The target was a Rad60/SUMO-like domain-containing protein from Anopheles atroparvus, or possibly one domain of it.

Target sequence: MVAIVCSDFPRKIVKVRNQDGFVVCFRTNPNRRFRRLMRVYCDRVGISRNSVHFRFAGKRIYRMDTMASTGMENGATIEVYKQYVFYQ

Starting minibinder sequence: QSLKEKIAELEKAFSKFLSEYRSSGSKDEKAFEEFQEKLSNYLQNFEIEEDEEDNLFIFFIIRRDSSGTVTIAASFEKYKEDDDDDDDDDDENQ

Here is the predicted structure of the unmutated complex.
């Protein structure tokens, strides 16, 4: 039984924030993979996808995950952490 | 009304919320979180044409700089392009 689908509200809010006070708030379908969200976030912040990783509730999440597969509720916050500090 | 006009309405509403936040003089994290929640609730209920919603990625950006200045911008992107061109081919973790 997929109770999530029975809610009849196909879109939810997820927030993505970093340590520098930059926050992007998305309205998205909870079954949509995070790949696009992560790409948009990195593009708009101006960072490389390879320079960061994303976490929810202390657990790393990946581009093939979804709000539904990770159990995120409406208004959940994804936190962004630096993966590599420097390459020089 | 066009999508551009709808987005402008969203930004106008956000400007009112931002003005309210700035008028409070509050800079603690609780007040900032409540401000973000107001924006999120408004976005959640924002009216958009139904057939556009499946192909539409709506978001807003909040920046708080080192001086404490907060700015907001709303935007969108459509998914109709080849958005999954490397999703299935490039599984870089487990």
């Amino acid at each position: 039984m997929v109770a999530i689908v029975c809610s009849d509200f196909p879109r939810k809010i997820v927030k993505v924030r970093n340590q520098d006070g930059f926050v992007v708030c998305f309205r998205t379908n909870p079954n949509r993979r995070f790949r696009r969200l992560m790409r948009v976030y990195c593009d708009r912040v101006g960072i490389s996808r390879n320079s960061v990783h994303f976490r929810f509730a202390g657990k790393r999440i990946y581009r093939m995950d979804t709000m539904a597969s990770t159990g995120m509720e409406n208004g959940a916050t994804i936190e962004v952490y630096k993966q590599y500090v420097f390459y020089q | 009304q066009s999508l551009k006009e709808k987005i402008a309405e969203l930004e106008k509403a956000f400007s009112k919320f931002l003005s309210e936040y700035r008028s409070s003089g509050s800079k603690d994290e609780k007040a900032f979180e409540e401000f973000q929640e107001k924006l999120s609730n408004y976005l959640q209920n924002f009216e958009i044409e139904e057939d556009e919603e499946d192909n539409l990625f709506i978001f807003f950006i909040i920046r708080r700089d080192s001086s404490g200045t907060v700015t907001i911008a709303a935007s969108f992107e459509k998914y109709k392009e080849d958005d999954d061109d490397d999703d299935d081919d490039d599984d870089e973790n487990q």

All structures and outcomes described here were predicted by computer, and none was measured in an assay.

The first mutant changed the binder's Glu53 to Gln, Phe57 to Trp and Tyr79 to Glu. Glu53, in a loop, had formed salt bridges with the target's Arg11 and Arg27. Phe57, in the first strand, had rested against target Phe26, Arg36, Leu37 and Val40, and Tyr79, in another loop, against Arg32 and Arg36. With these mutations, the binder was predicted to bind about as tightly as the starting design, which remained the baseline. Gln53 lost the salt bridges, Trp57 traded target Val40 for Thr28 and Arg32, and Glu79 paired with Arg32. Gains and losses may have cancelled.

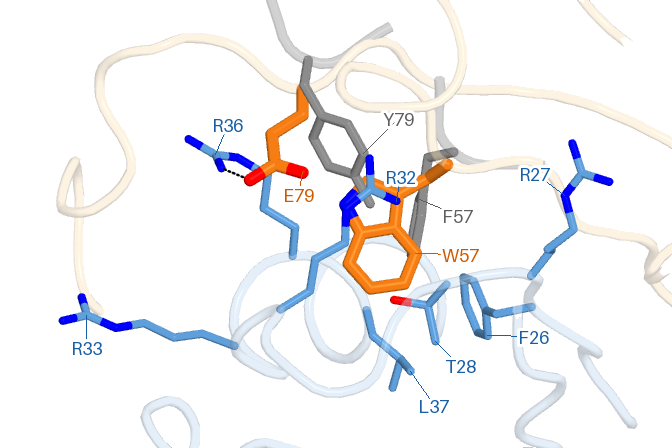
Phe57 to Trp and Tyr79 to Glu near target Phe26, Arg32, Arg36 and Leu37, with old side chains gray, new ones orange and target residues blue. Each close-up shows one of several predicted models, with close polar atoms joined by dashes; only those that persist from model to model count as bonds in the text.

Binder Phe60, in the first strand, was changed to His. It had lain against the target's Cys25 and shared a backbone hydrogen bond with it. The mutation was a predicted loss for binding. His60 kept both interactions, so the contacts did not explain the result, although a smaller, more polar ring may be a poorer cover for a nonpolar cysteine.

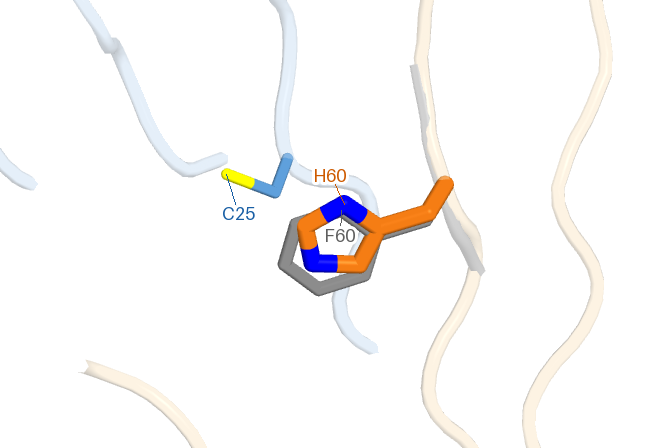
Phe60 to His beside target Cys25.

Asp84 to Pro altered the binder's acidic tail, at a residue that had only grazed the target's Arg35. When introduced into this binder, it had no appreciable effect on predicted binding. Pro84 made no lasting contact, and there had probably been little to lose.

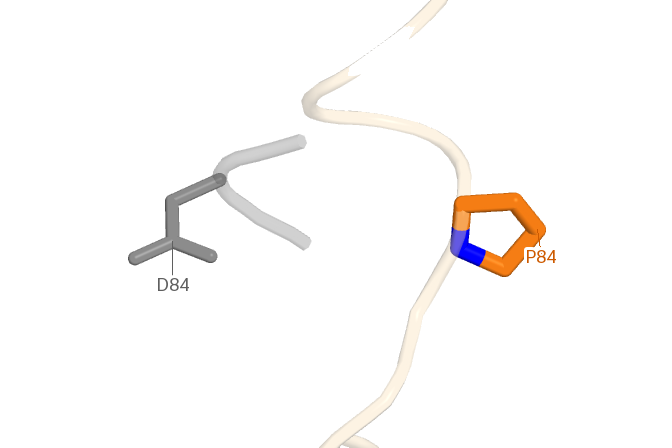
Asp84 to Pro, with the old binder superimposed on the new pose and no target residue near enough to draw.

The next mutant combined Leu43 to Glu, Phe76 to Leu and Asp88 to Met. Leu43, in the binder's second helix, had nestled against the target's Ile13 and Arg27, with a backbone hydrogen bond to the latter. Phe76, in the second strand, and Asp88, in the tail, had not engaged the target. With these mutations, the binder was predicted to bind far less tightly, and it could no longer be placed reliably on the target. Burying a charge against Ile13 was a plausible cause, but shrinking Phe76 might also have disturbed the binder's fold, and no mutation was tested alone.

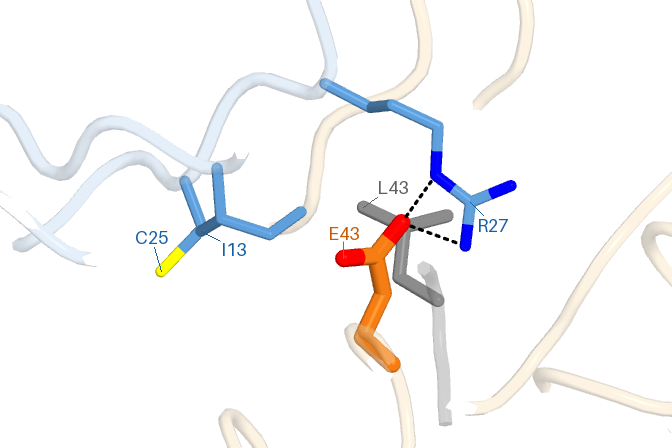
Leu43 to Glu with target Ile13, Cys25 and Arg27.

Binder Asp54 to Glu, Phe60 to Tyr and Ile61 to Leu were tried together. Asp54, in a loop, had made a backbone hydrogen bond to the target's Arg32, while in the strand Phe60 had covered target Cys25 and Ile61 had touched Phe22, Val24 and Arg44. The combination was binding-neutral in the prediction. Glu54 and Tyr60 preserved the old contacts, and Leu61 retained only Val24. Unlike histidine, tyrosine keeps the benzene ring of Phe60, which may be why it was tolerated.

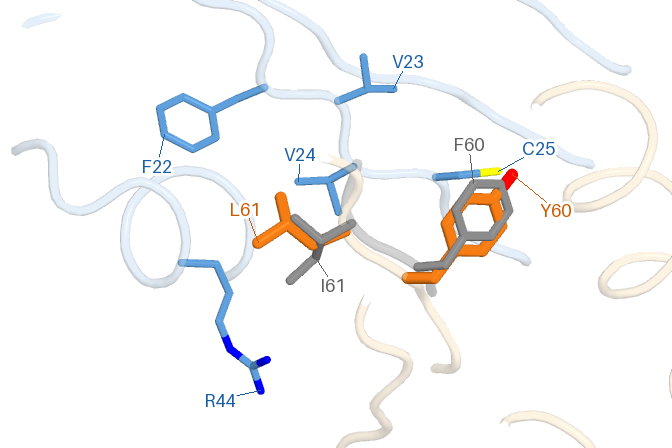
Ile61 to Leu and Phe60 to Tyr alongside target Phe22 through Cys25 and Arg44.

Another mutant carried Asp54 to Asn, Glu77 to Tyr and Asp90 to Leu. Besides the bond from Asp54 to target Arg32, the old residues had supplied a faint contact from Glu77, in the second strand, to target Val40, and a salt bridge from Asp90, in the tail, to target Arg63. When introduced together, the mutations left predicted binding essentially unchanged. Asn54 kept its bond, Tyr77 stayed clear of the target, and Leu90 merely brushed Arg63. The distant salt bridge seemed dispensable.

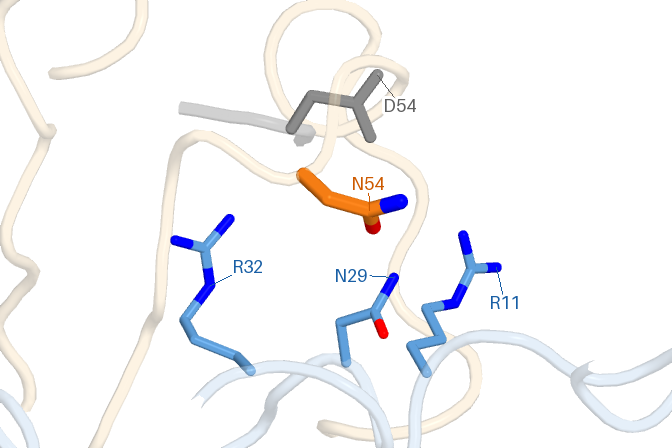
Asp54 to Asn near target Arg11, Asn29 and Arg32.

Binder Tyr79, whose ring had leaned on the target's Arg32 and Arg36, was next changed to Asp alone. With this mutation, the binder was expected to bind about as tightly as the baseline. Asp79 formed salt bridges with both arginines, so in this setting charge pairing apparently made up for the missing ring.

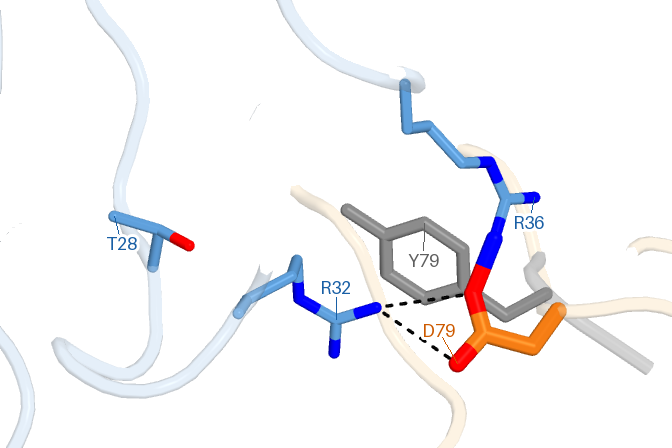
Tyr79 to Asp near target Thr28, Arg32 and Arg36.

Ile62 to Phe enlarged a binder strand residue that had paired through its backbone with the target's Val23. The mutation was a computed loss for binding. Phe62 kept the pairing and reached target Val23 and Cys25 with its ring, but binder Phe60 lost its side-chain contact with Cys25, and binder Asp83 its salt bridge to target Arg36. The larger ring may have crowded its neighbour, at a cost that the new contacts did not repay.

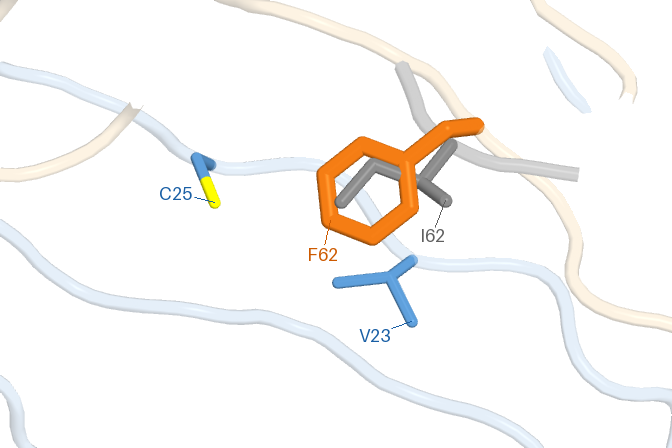
Ile62 to Phe beside target Val23 and Cys25.

Binder Gln36 to Thr, Asp54 to Glu and Asp87 to Glu came next. Gln36, in the second helix, had skimmed the target's Lys15 and Val23, Asp54 had bonded to target Arg32, and Asp87, in the tail, had formed salt bridges with target Arg33 and Arg35. When introduced into this binder, the mutations had little effect on modelled binding. Thr36 and Glu54 made only slight contacts and Glu87 none that persisted, while binder Glu29 gained a salt bridge to target Arg17. Such peripheral charge pairs may have been interchangeable.

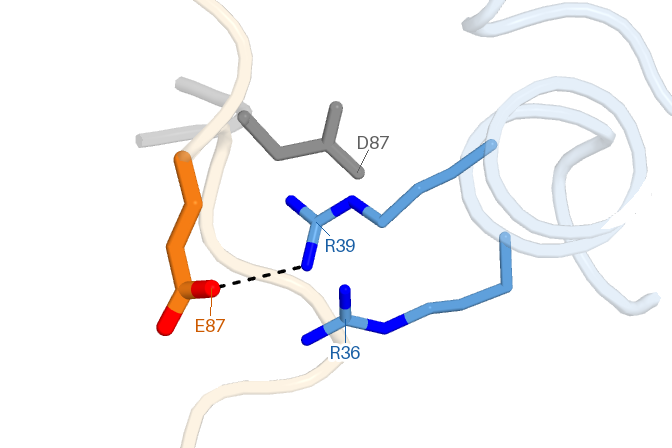
Asp87 to Glu with target Arg36 and Arg39, the old binder superimposed on the new pose.

Binder Phe57 was then changed to Leu. Its ring had sat between Phe26 on the target's strand and Arg36, Leu37 and Val40 on its helix. With this mutation, the binder was predicted to bind more tightly, and the mutant became the baseline. Leu57 gave up Val40 and picked up target Thr28, while binder Glu77 settled against Val40 and binder Tyr79 gained a hydrogen bond to Thr28. The site had accommodated tryptophan earlier, but a compact hydrophobic side chain probably let the neighbouring residues fit more closely.

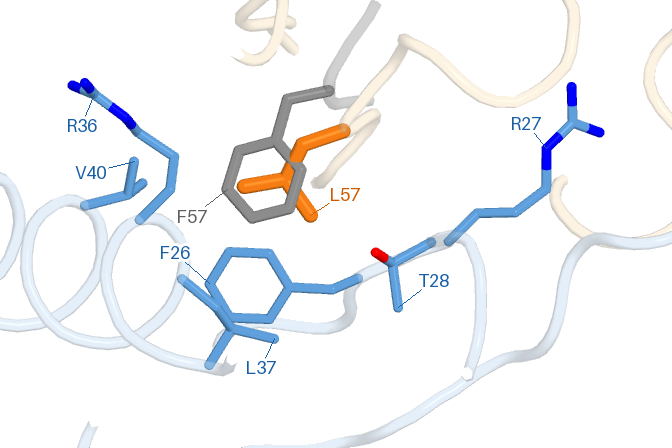
Phe57 to Leu among target Phe26, Thr28, Arg36, Leu37 and Val40.

Asp84 to Asn removed a charge from the binder's tail. In the new baseline, Asp84 had formed a salt bridge with the target's Arg32 and a backbone hydrogen bond to Arg33. The mutation was predicted to be binding-neutral. Asn84 lost both and only grazed target Arg35. As with proline at this position, the result suggested that the tail could spare this aspartate.

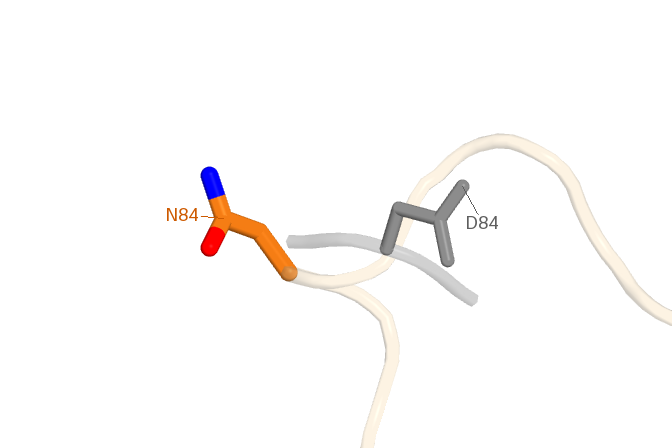
Asp84 to Asn, with the old binder superimposed on the new pose and no target residue within drawing range.

Binder Phe46, in the loop after the second helix, was changed to Trp. It had made a backbone hydrogen bond to the target's Arg27. When introduced, the mutation made no real difference to predicted binding. Trp46 kept that bond, which presumably depended little on the size of the ring.

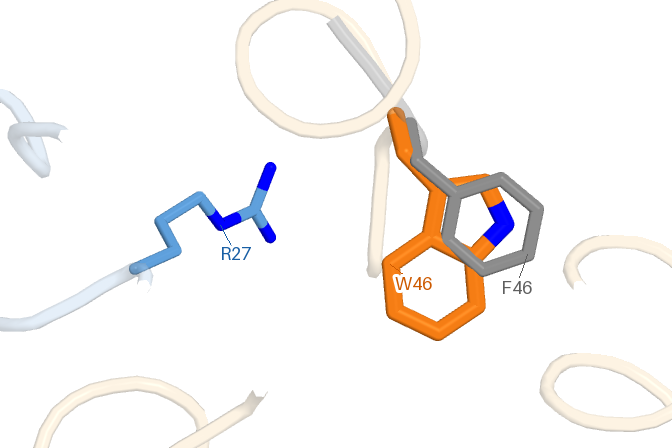
Phe46 to Trp beside target Arg27.

The next mutant joined Gln44 to Asp, Phe59 to Tyr and Asp82 to Glu. Gln44, in the binder's second helix, had touched the target's Ile13 and hydrogen-bonded to Arg11, Arg27 and Asn74. Phe59, in the strand, had lain against target Val24, Phe26, Val40 and Arg44, and Asp82, in the tail, had just reached Arg35. With these mutations, the binder was predicted to bind more tightly, and all three were carried into the baseline. Asp44 kept only Ile13 and Asn74. Tyr59 preserved the ring's contacts and added a hydrogen bond to target Arg44, as binder Ser75 lost its own. Glu82 made a backbone hydrogen bond to target Arg35. Either new bond, or added negative charge near a basic surface, could have helped, but the contributions were not separated.

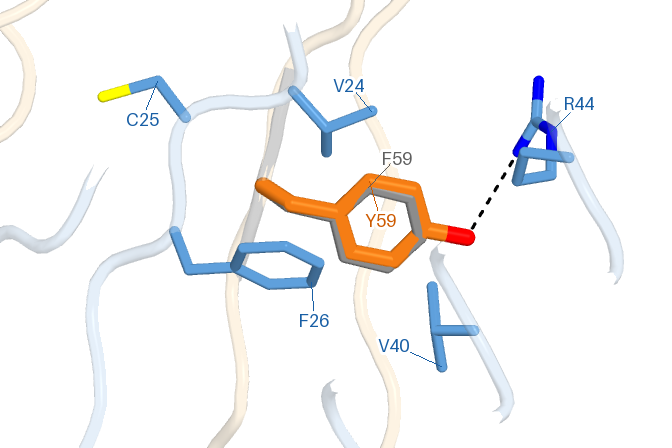
Phe59 to Tyr among target Val24, Phe26, Val40 and Arg44.

Binder Tyr42 to Lys, Asp88 to Lys and Asp89 to Glu followed. Only Asp88 had engaged the target, through a salt bridge with Arg35; Tyr42, in the second helix, and Asp89, in the tail, had not. The combination was a predicted loss for binding. Neither lysine found a partner, and Glu89 only brushed target Arg63. Reversing a charge near Arg35 was a likely cost, though losing Tyr42 might also have affected the fold.

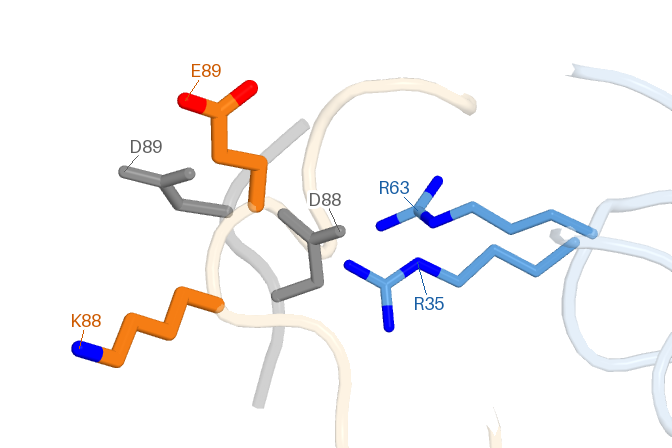
Asp88 to Lys and Asp89 to Glu with target Arg35 and Arg63.

Asp89 to Glu was then tested alone, at a binder position with no lasting hold on the target. When introduced by itself, it left computed binding about the same. Glu89 also remained free of the target, which pointed to one or both lysine mutations as the source of the preceding loss.

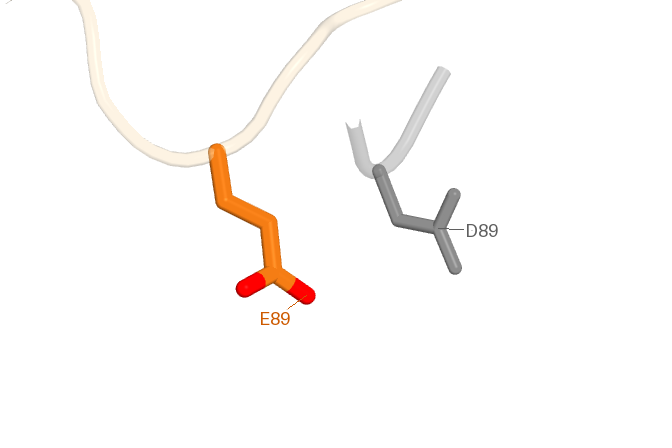
Asp89 to Glu, with the old binder superimposed on the new pose and no target residue close enough to show.

Binder Ile58, in the first strand, was changed to His. It had paired backbone to backbone with the target's Arg27 and also lain against that residue. With this mutation, the binder was predicted to bind far less tightly, and no reliable arrangement of the complex emerged. Isoleucine is hydrophobic and, being branched near the backbone, favours strands. A polar ring may have upset both the packing and the strand pairing.

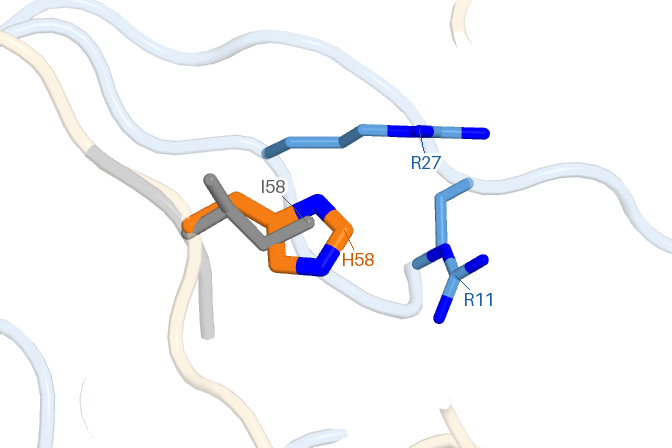
Ile58 to His with target Arg11 and Arg27.

Tyr79 to Asp returned, now with Asp83 to His and Asp85 to Gln in the binder's tail. Tyr79 had hydrogen-bonded to the target's Thr28 and leaned on Arg32 and Arg36, Asp83 had formed a salt bridge with Arg36, and Asp85 a backbone hydrogen bond to Arg33. The set was a loss for modelled binding. Asp79 again paired with both arginines, but the bond to Thr28 disappeared, and His83 and Gln85 fell out of contact. The tail mutations may have been responsible, or Tyr79 may have become harder to replace once it reached Thr28.

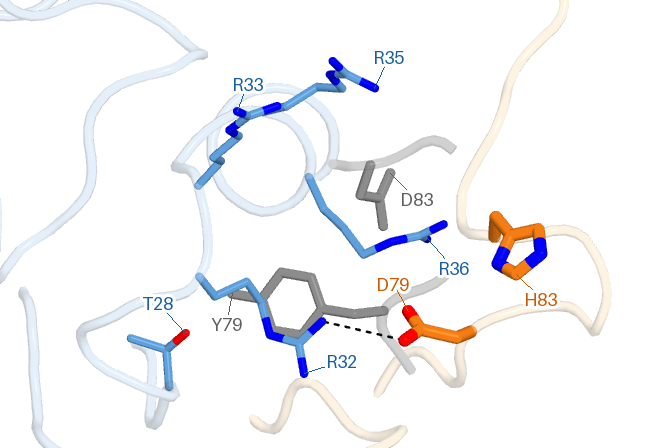
Tyr79 to Asp and Asp83 to His near target Thr28, Arg32, Arg33, Arg35 and Arg36.

Glu37 to Asn altered a residue of the binder's second helix that had formed a salt bridge with the target's Lys15. When introduced into this binder, it had no clear effect on predicted binding. Asn37 hydrogen-bonded to the same lysine, so a neutral polar partner seemed sufficient.

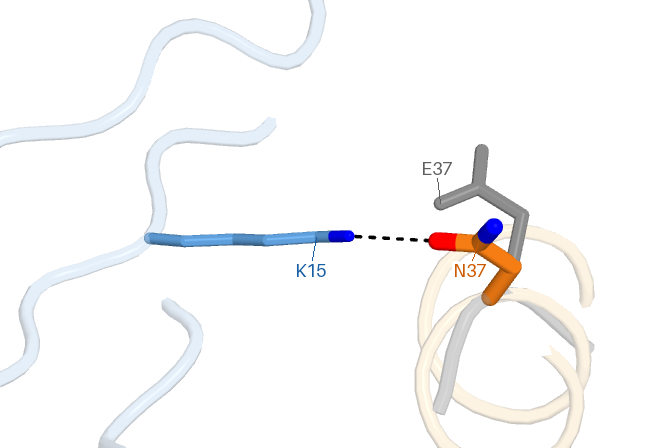
Glu37 to Asn beside target Lys15.

Tyr79 to Phe removed only the hydroxyl from the binder residue that had bonded to target Thr28 and rested on Arg32 and Arg36. With this mutation, the binder was predicted to bind less tightly. Phe79 retained only Arg36, and binder Leu57 also lost touch with Thr28. The hydroxyl probably anchored the loop. Unlike the acidic residues tolerated here in the starting design, phenylalanine offered no salt bridge in compensation.

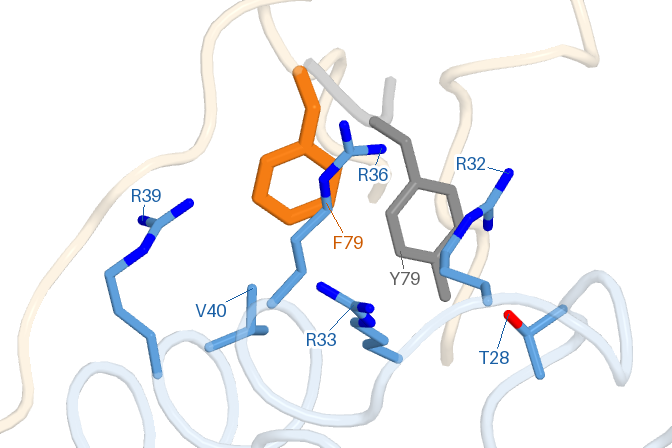
Tyr79 to Phe near target Thr28, Arg32, Arg36 and Val40.

The best design therefore carried Gln44 to Asp, Phe57 to Leu, Phe59 to Tyr and Asp82 to Glu. It was predicted to bind far better than the starting design, with a confidently modelled interface.

Final sequence: QSLKEKIAELEKAFSKFLSEYRSSGSKDEKAFEEFQEKLSNYLDNFEIEEDEEDNLLIYFIIRRDSSGTVTIAASFEKYKEEDDDDDDDDDENQ

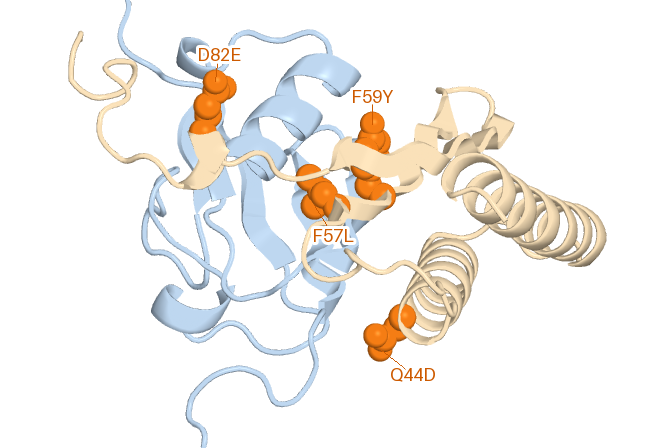
The whole final complex, with the target pale blue, the binder pale orange and the side chains that differ from the start as orange spheres.

Against this target, the predictions favoured a binder strand whose positions 58, 60 and 62 paired with the backbone of target Arg27, Cys25 and Val23. They preferred Ile at 58 and 62 and Phe, or probably Tyr, at 60, and they disfavoured His at 58 or 60 and the bulkier Phe at 62. The strand's other face met the target's hydrophobic patch around Val24, Phe26, Leu37 and Val40. It was best served by Leu at 57, with an aromatic residue at 59 and an aliphatic one at 61. Tyr59, able to bond to target Arg44, belonged to an improved combination. Binder Leu43, against target Ile13, appeared best left hydrophobic, although that evidence also came from a combined mutant.

Around this core, the predictions favoured polar and acidic partners for the target's Arg32, Arg33, Arg35 and Arg36. Once Leu57 was present, binder position 79 did best as Tyr, with its hydroxyl reaching target Thr28. Individual charges at binder positions 37 and 84 could be spared, but mutants that removed several tail acids or introduced lysines fared worse, so the predictions favoured keeping the tail broadly negative.